Q: The target is a DUF3887 domain-containing protein from Sphingomonadales: MKLFRAILYIISLAVATPSLAQATPETLANDVLVAYQKGNVDEFSKLVTASPLLDKTATLKAQIKTNIQTLLDIYGPVEGWELVRAKSASDRYVENSYLIFQNEYATRLKLSFYKRSSGWIIASFKIDDSISELLEEAD

The starting design is a nanobody: QLQLVESGGGLVQAGGSMRLSCAASGSIIGKLMGWHRQAPGKQRELVAAIMVDKTSYDDSVKGRFTISRDNTKNTVYLQMNSLKVEDTAVYYCARFWSLPDPGDYYWGQGTQVTVSS

In silico complex, binder last:
Amino acid sequence: MKLFRAILYIISLAVATPSLAQATPETLANDVLVAYQKGNVDEFSKLVTASPLLDKTATLKAQIKTNIQTLLDIYGPVEGWELVRAKSASDRYVENSYLIFQNEYATRLKLSFYKRSSGWIIASFKIDDSISELLEEAD
Amino acid sequence: QLQLVESGGGLVQAGGSMRLSCAASGSIIGKLMGWHRQAPGKQRELVAAIMVDKTSYDDSVKGRFTISRDNTKNTVYLQMNSLKVEDTAVYYCARFWSLPDPGDYYWGQGTQVTVSS
């Protein structure tokens, strides 16, 4: 079952500490995807450049906003998405690939996550139209 | 592998016009294609993009630049009108990709556009 941790019915029992919830690859990815779906390019850029490991220049943020706006203009509104691949190099490094369904066509979002002692961060991202590469990666 | 060759750049006076061409080695049908530029001391930036009948433009060129394509020639064009000194850059044709990994882009060699006052 490629479905995200469907065996994690145990998660339904975790009600103890809502105010101290730690970001996970799943919550970080959801925030990015929701920002994209809403067309909130400022929030998208903020989320994908939040890592302390990135050079957070105003130029980089502006480039991301322009590119994301271009994808929304060309491919149309987001209709949904699907996690199509998740890979771990270790317990502390995960890469997820999403197929994003848009009105005119689909896009691929790849997110890499690293677990620092202070918690998970987005280490890198890539969004493009290389949909056929998801099929060739054969999971 | 899609290979891209830009042409049509050169020297032009401010207020002038110029048309850039991007010849692709294979079909561009169904592909998101873009024109990017890199001014001296700046990072490469997206200028215009096209797929089928949908286009998008950076605000700095909207109303002045027009991207178009000829699928029978596998060629993308950038018509640049009302040129400003600020448009001086090397212009690159690419299969469009987002940041932060521009190394996945298939880029041409670029063509220099110089706008003099």

How does it sit on the target?

A: All structures and outcomes here come from calculation rather than experiment. Numbering runs sequentially along each chain, not by an antibody scheme. The binder's CDR3 loop pairs backbone to backbone with the target's strand at Ile127 and rests against a helix at Asn67, Thr70 and Leu71. CDR1 and CDR2 gather around Ile74 on that helix, which the nanobody's framework also touches.

Q: What does F96L do? In CDR3, Phe96 lies against the target's Asn67, Thr70 and Leu71.

A: The substitution is predicted to be harmful. No reliable pose emerges, but leucine may be too small to cover the helix as the ring does.

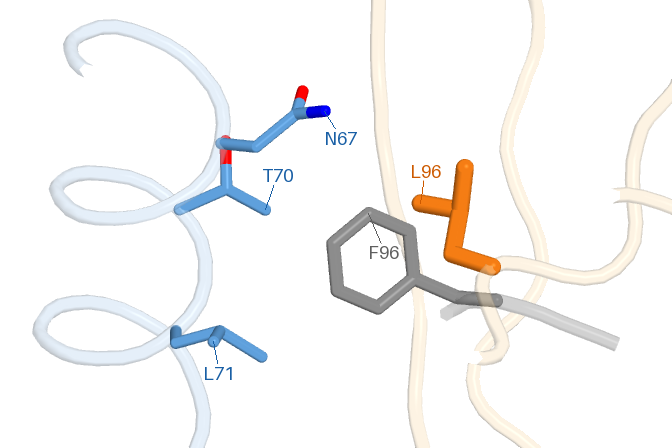
F96L beside the target's Asn67, Thr70 and Leu71, with the old side chain gray, the new one orange and target residues blue. Throughout, dashed lines are the polar contacts of just the one model drawn; the text goes by what most predictions agree on, which may be fewer bonds.

Q: And P102R with D104Y in CDR3? Pro102 has no steady contact, while Asp104 forms a salt bridge with the target's Lys126, near the like-charged Asp128.

A: The pair underperforms in silico, and its placement is uncertain. Losing the salt bridge or the proline's stiffness could be responsible, but the two effects cannot be separated.

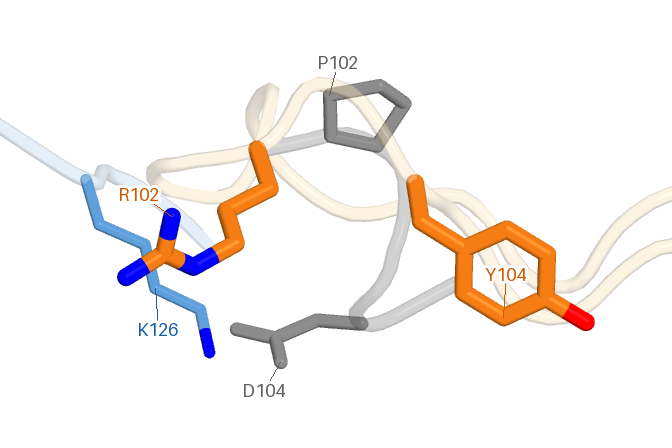
P102R and D104Y laid onto the parent's pose, with the target's Lys126.

Q: In CDR2, Lys54 touches the target's Ile74 and makes a salt bridge with its Glu104. How does K54F fare?

A: It is disfavored by the calculation. Without a dependable pose the cause is unclear, though a rigid aromatic ring may fit poorly beside the glutamate.

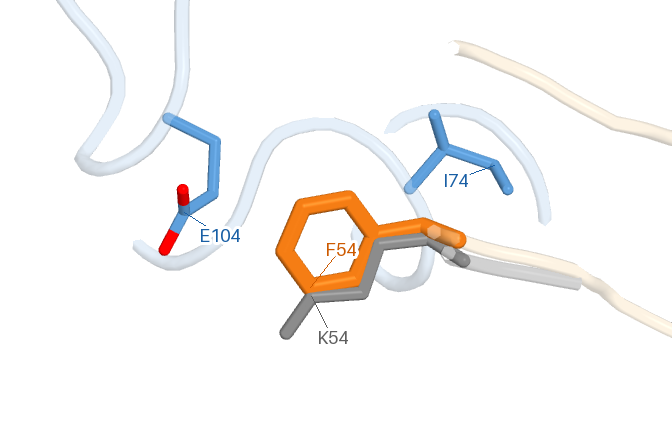
K54F with the target's Ile74 and Glu104.

Q: What about L99S in CDR3, where Leu99 rests on the target's Gln63?

A: The modelled interface improves, and this becomes the parent sequence for the next round. Ser99 lies against the target's Lys126. The binder's Leu32 gains a backbone hydrogen bond to the target's Asp129, and Trp97 and Ser98 in CDR3 add contacts, although framework Gln43 loses its hydrogen bond to Gln63. A small polar residue may let the loop settle toward the strand.

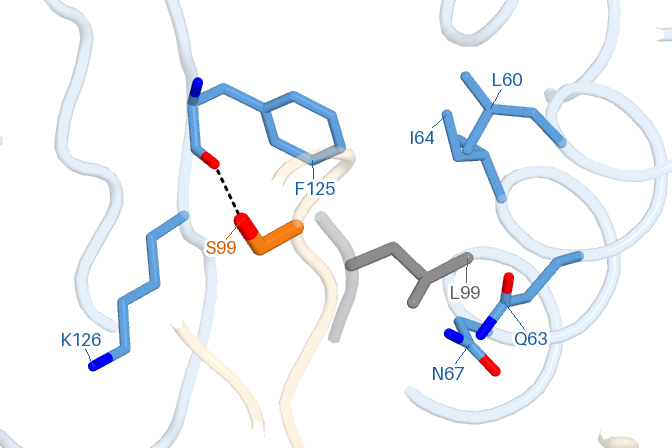
L99S among target residues including Gln63, Phe125 and Lys126.

Q: The binder's Trp97 now contacts the target's Lys126 and Asp128. What happens with W97L?

A: It outperforms the parent sequence by a wide margin in silico and is carried forward. Leu97 only grazes the target's Asn67 and Lys126 through Asp128, but the binder's Ser98 gains a hydrogen bond to Asn67. The benefit probably comes from removing a bulky ring that hinders the loop's seating.

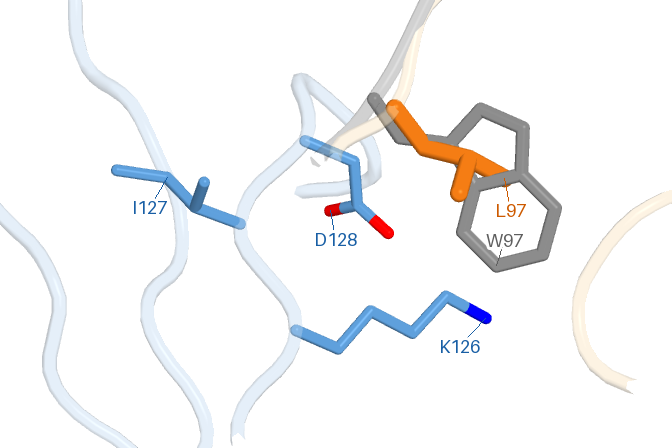
W97L with the target's Lys126, Ile127 and Asp128.

Q: Suppose S56K and R95L come together. Ser56 in CDR2 touches the target's Ile74, and Arg95 in CDR3 forms a salt bridge with its Asp129.

A: That is predicted to be severely damaging, and the binder cannot be placed with confidence. Leucine cannot supply the salt bridge, and lysine may crowd the helix, but neither substitution can be blamed individually.

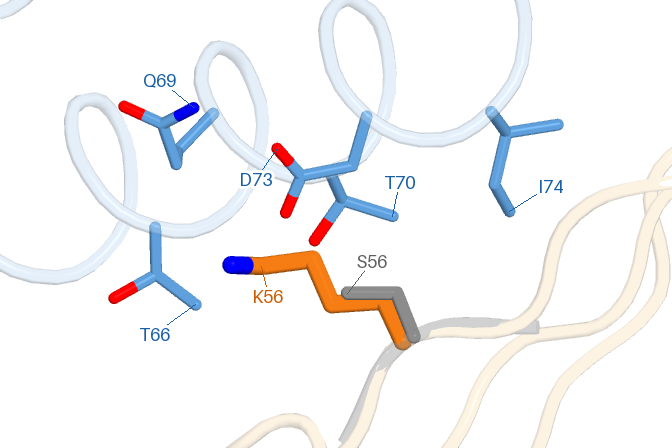
S56K laid onto the parent's pose, near the target's Thr70, Asp73 and Ile74.

Q: How about S98V with P100N in CDR3? Ser98 hydrogen-bonds to the target's Asn67 and pairs with its Ile127 backbone. Pro100 sits against the target's Leu54, Leu60 and Phe125.

A: The calculation favors the pair, and both join the parent sequence. Val98 keeps the backbone pairing and nestles among the target's Ile64, Asn67, Ile68, Leu71 and Phe125. Asn100 hydrogen-bonds to the target's backbone at Val48 and Phe125, touches its Ser124, and pairs its own backbone with Phe125. Valine suits a largely hydrophobic hollow, and asparagine has the backbone NH that proline lacks, so either could contribute.

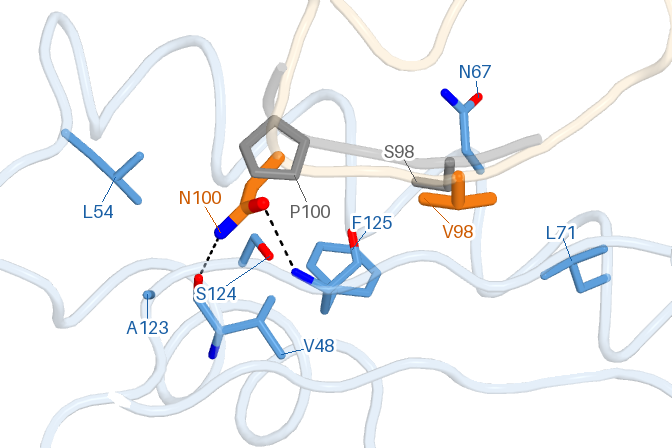
S98V and P100N with target residues including Val48, Asn67, Leu71 and Phe125.

Q: The binder's Lys54 still meets the target's Ile74 and Glu104. What does K54L do?

A: It is predicted to be tolerated, with no gain, so lysine stays. The leucine touches Glu104 but gives up the salt bridge and the Ile74 contact. The charge therefore seems dispensable, which points to shape as phenylalanine's problem.

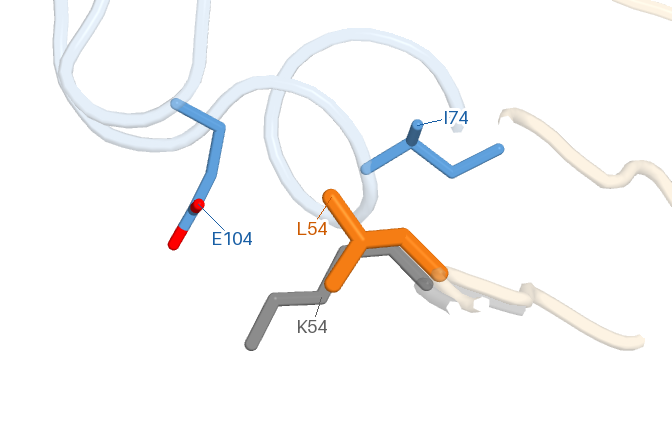
K54L with the target's Ile74 and Glu104.

Q: And L32M in CDR1? Leu32 lies against the target's Ile74, Tyr75 and Asp129.

A: The modelled interface is about as good as before, and the parent sequence stands. Methionine trades packing against Asp129 for the target's Leu71 and keeps the backbone hydrogen bond. Either hydrophobic side chain appears able to cover this patch.

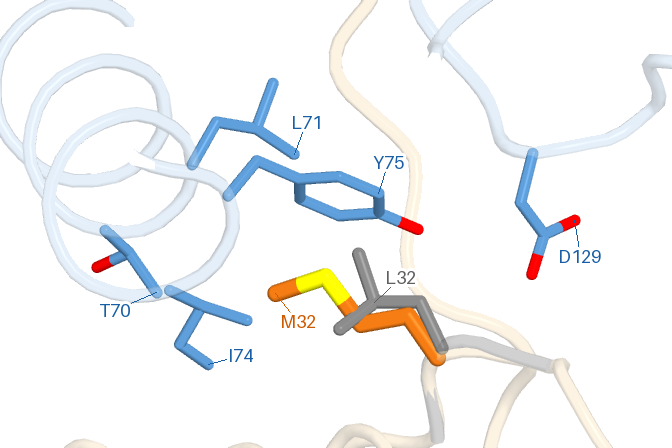
L32M near the target's Leu71, Ile74, Tyr75 and Asp129.

Q: What of M51Y with S99F? Met51 in CDR2 covers the target's Ile74 and Tyr75, while Ser99 in CDR3 touches its Lys126 and hydrogen-bonds to its Phe125 backbone.

A: The modelled interface deteriorates sharply. Tyr51 adds a contact with the target's Tyr105, but Phe99 cannot make serine's hydrogen bond, and the binder's Asn100 loses its backbone pairing with Phe125. Disturbed strand pairing is a plausible cause, though either ring could be at fault.

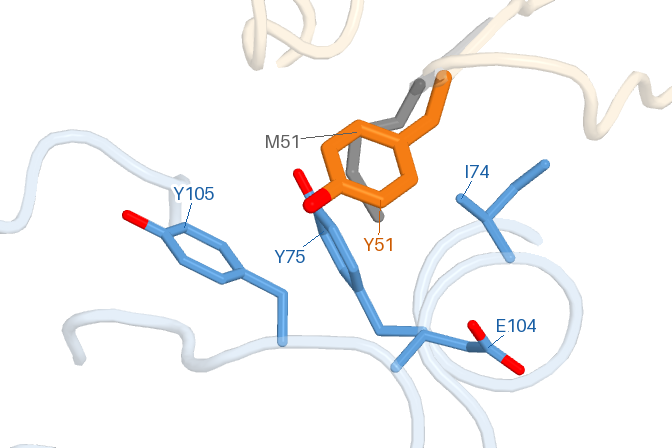
M51Y with the target's Ile74, Tyr75, Glu104 and Tyr105.

Q: How do K31R and S56G fare together? Lys31 in CDR1 just brushes the target's Asp129, and Ser56 in CDR2 rests on its Ile74.

A: They are predicted to be harmless, without an advantage, and are not kept. Arg31 remains marginal, and Gly56 skims the target's Thr70 and Ile74. Neither original side chain seems to carry much of the interface.

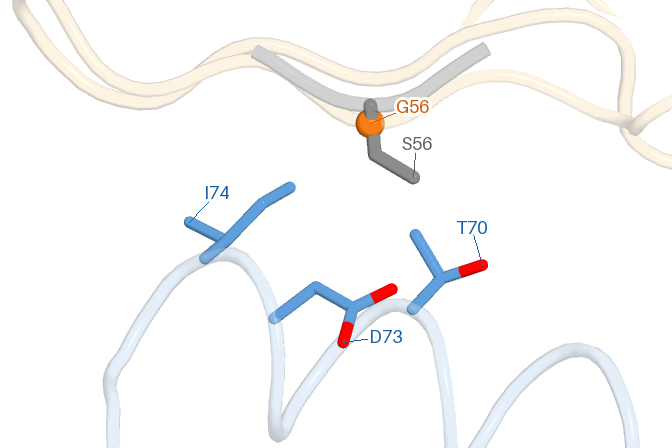
S56G with the target's Thr70, Asp73 and Ile74.

Q: What if L32M is combined with N100P? The binder's Leu32 covers the target's Ile74, Tyr75 and Asp129, and its Asn100 bonds to the target's backbone at Val48 and Phe125.

A: This combination is disfavored by the calculation. Met32 sits as it does alone. Pro100 touches the target's Leu54 and Phe125 but loses asparagine's hydrogen bonds, and neighboring Ser99 loses its bond to Phe125 too. Since L32M alone is neutral, proline is the likely cause.

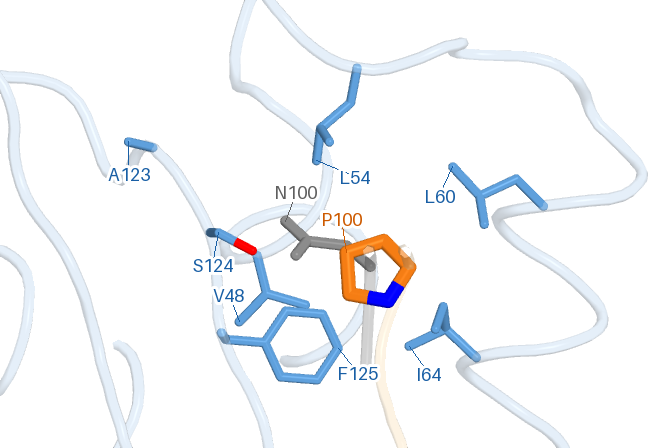
N100P among target residues including Val48, Leu54 and Phe125.

Q: Ile50 in CDR2 has only a glancing contact with the target's Ile74. What does I50M change?

A: It performs about the same in silico and is not adopted. Met50 hardly reaches Ile74 either, which may explain the indifference. The binder's Asn100 loses its backbone pairing with the target's Phe125, so that bond alone seems not to be decisive.

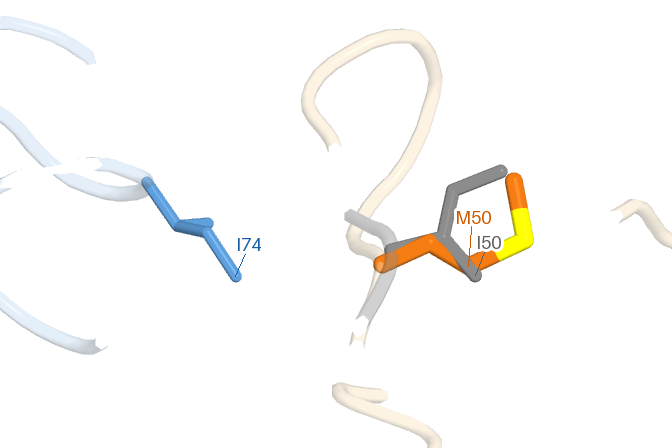
I50M with the target's Ile74.

Q: And V98A? The binder's Val98 sits among the target's Ile64, Asn67, Ile68, Leu71 and Phe125.

A: The calculation has no clear preference, so valine remains. Ala98 retains the contacts with Asn67 and Phe125 and the backbone bond to the target's Ile127. Filling the hollow appears optional, which suggests that Asn100 matters more in the earlier paired gain.

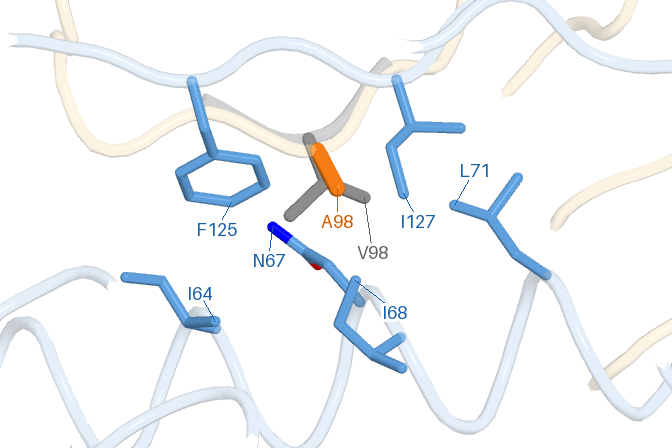
V98A with the target's Ile64, Asn67, Ile68, Leu71, Phe125 and Ile127.

Q: What about A49E? Ala49 in CDR2 lightly touches the target's Thr70 and Ile74.

A: It is predicted to be very harmful. Glu49 presses against both and hydrogen-bonds to Thr70, while the binder's Leu46 and Leu32 lose packing against the target's Thr70 and Asp129, respectively. Burying a larger, charged side chain beside isoleucine probably costs more than the hydrogen bond returns.

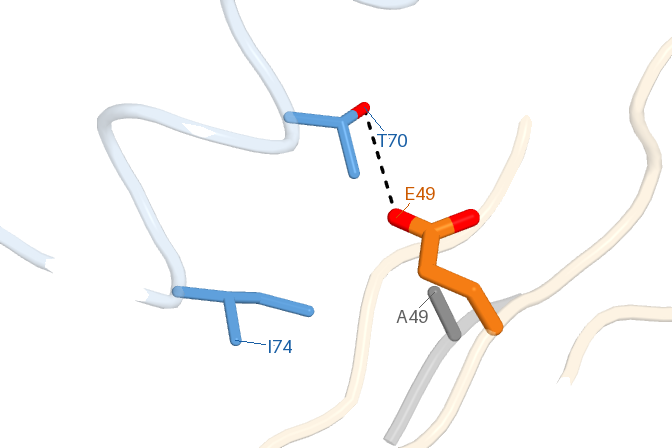
A49E with the target's Thr70 and Ile74.

Q: Which design comes out best overall?

A: The one carrying W97L, S98V, L99S and P100N, which far outperforms the start in silico and has a confidently predicted interface: QLQLVESGGGLVQAGGSMRLSCAASGSIIGKLMGWHRQAPGKQRELVAAIMVDKTSYDDSVKGRFTISRDNTKNTVYLQMNSLKVEDTAVYYCARFLVSNDPGDYYWGQGTQVTVSS

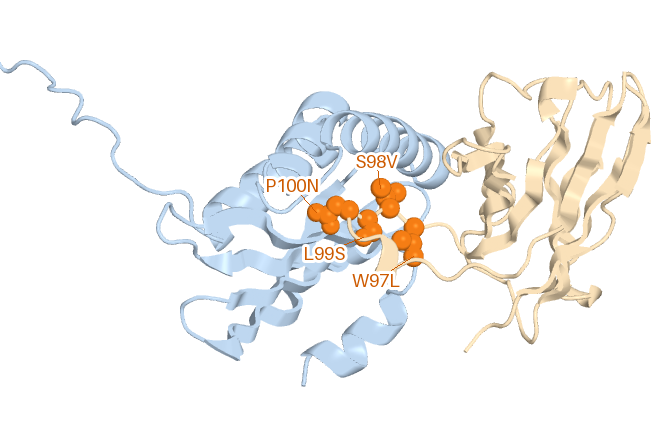
The whole final complex, with the target pale blue, the binder pale orange and side chains that differ from the start as orange spheres.

Q: So what does this target want from a binder?

A: The predictions favor a CDR3 that lies along the target's strand from Phe125 to Ile127. On the binder, that means leucine rather than tryptophan at 97, a compact valine or alanine at 98, and serine at 99 and asparagine at 100 to hydrogen-bond with the target's backbone.

They also favor hydrophobic cover for the target's helix, from the binder's Phe96, Met51 and either leucine or methionine at 32. The binder's Arg95 and Asp104, facing the target's Asp129 and Lys126, look worth keeping, though each changes only within a pair. Binder position 54 accepts lysine or leucine.

The calculations argue against glutamate at 49, phenylalanine at 54, leucine at 96, proline at 100, and aromatic rings at 51 and 99 together. In these models, a well-seated backbone seems to count for more than extra side-chain contact.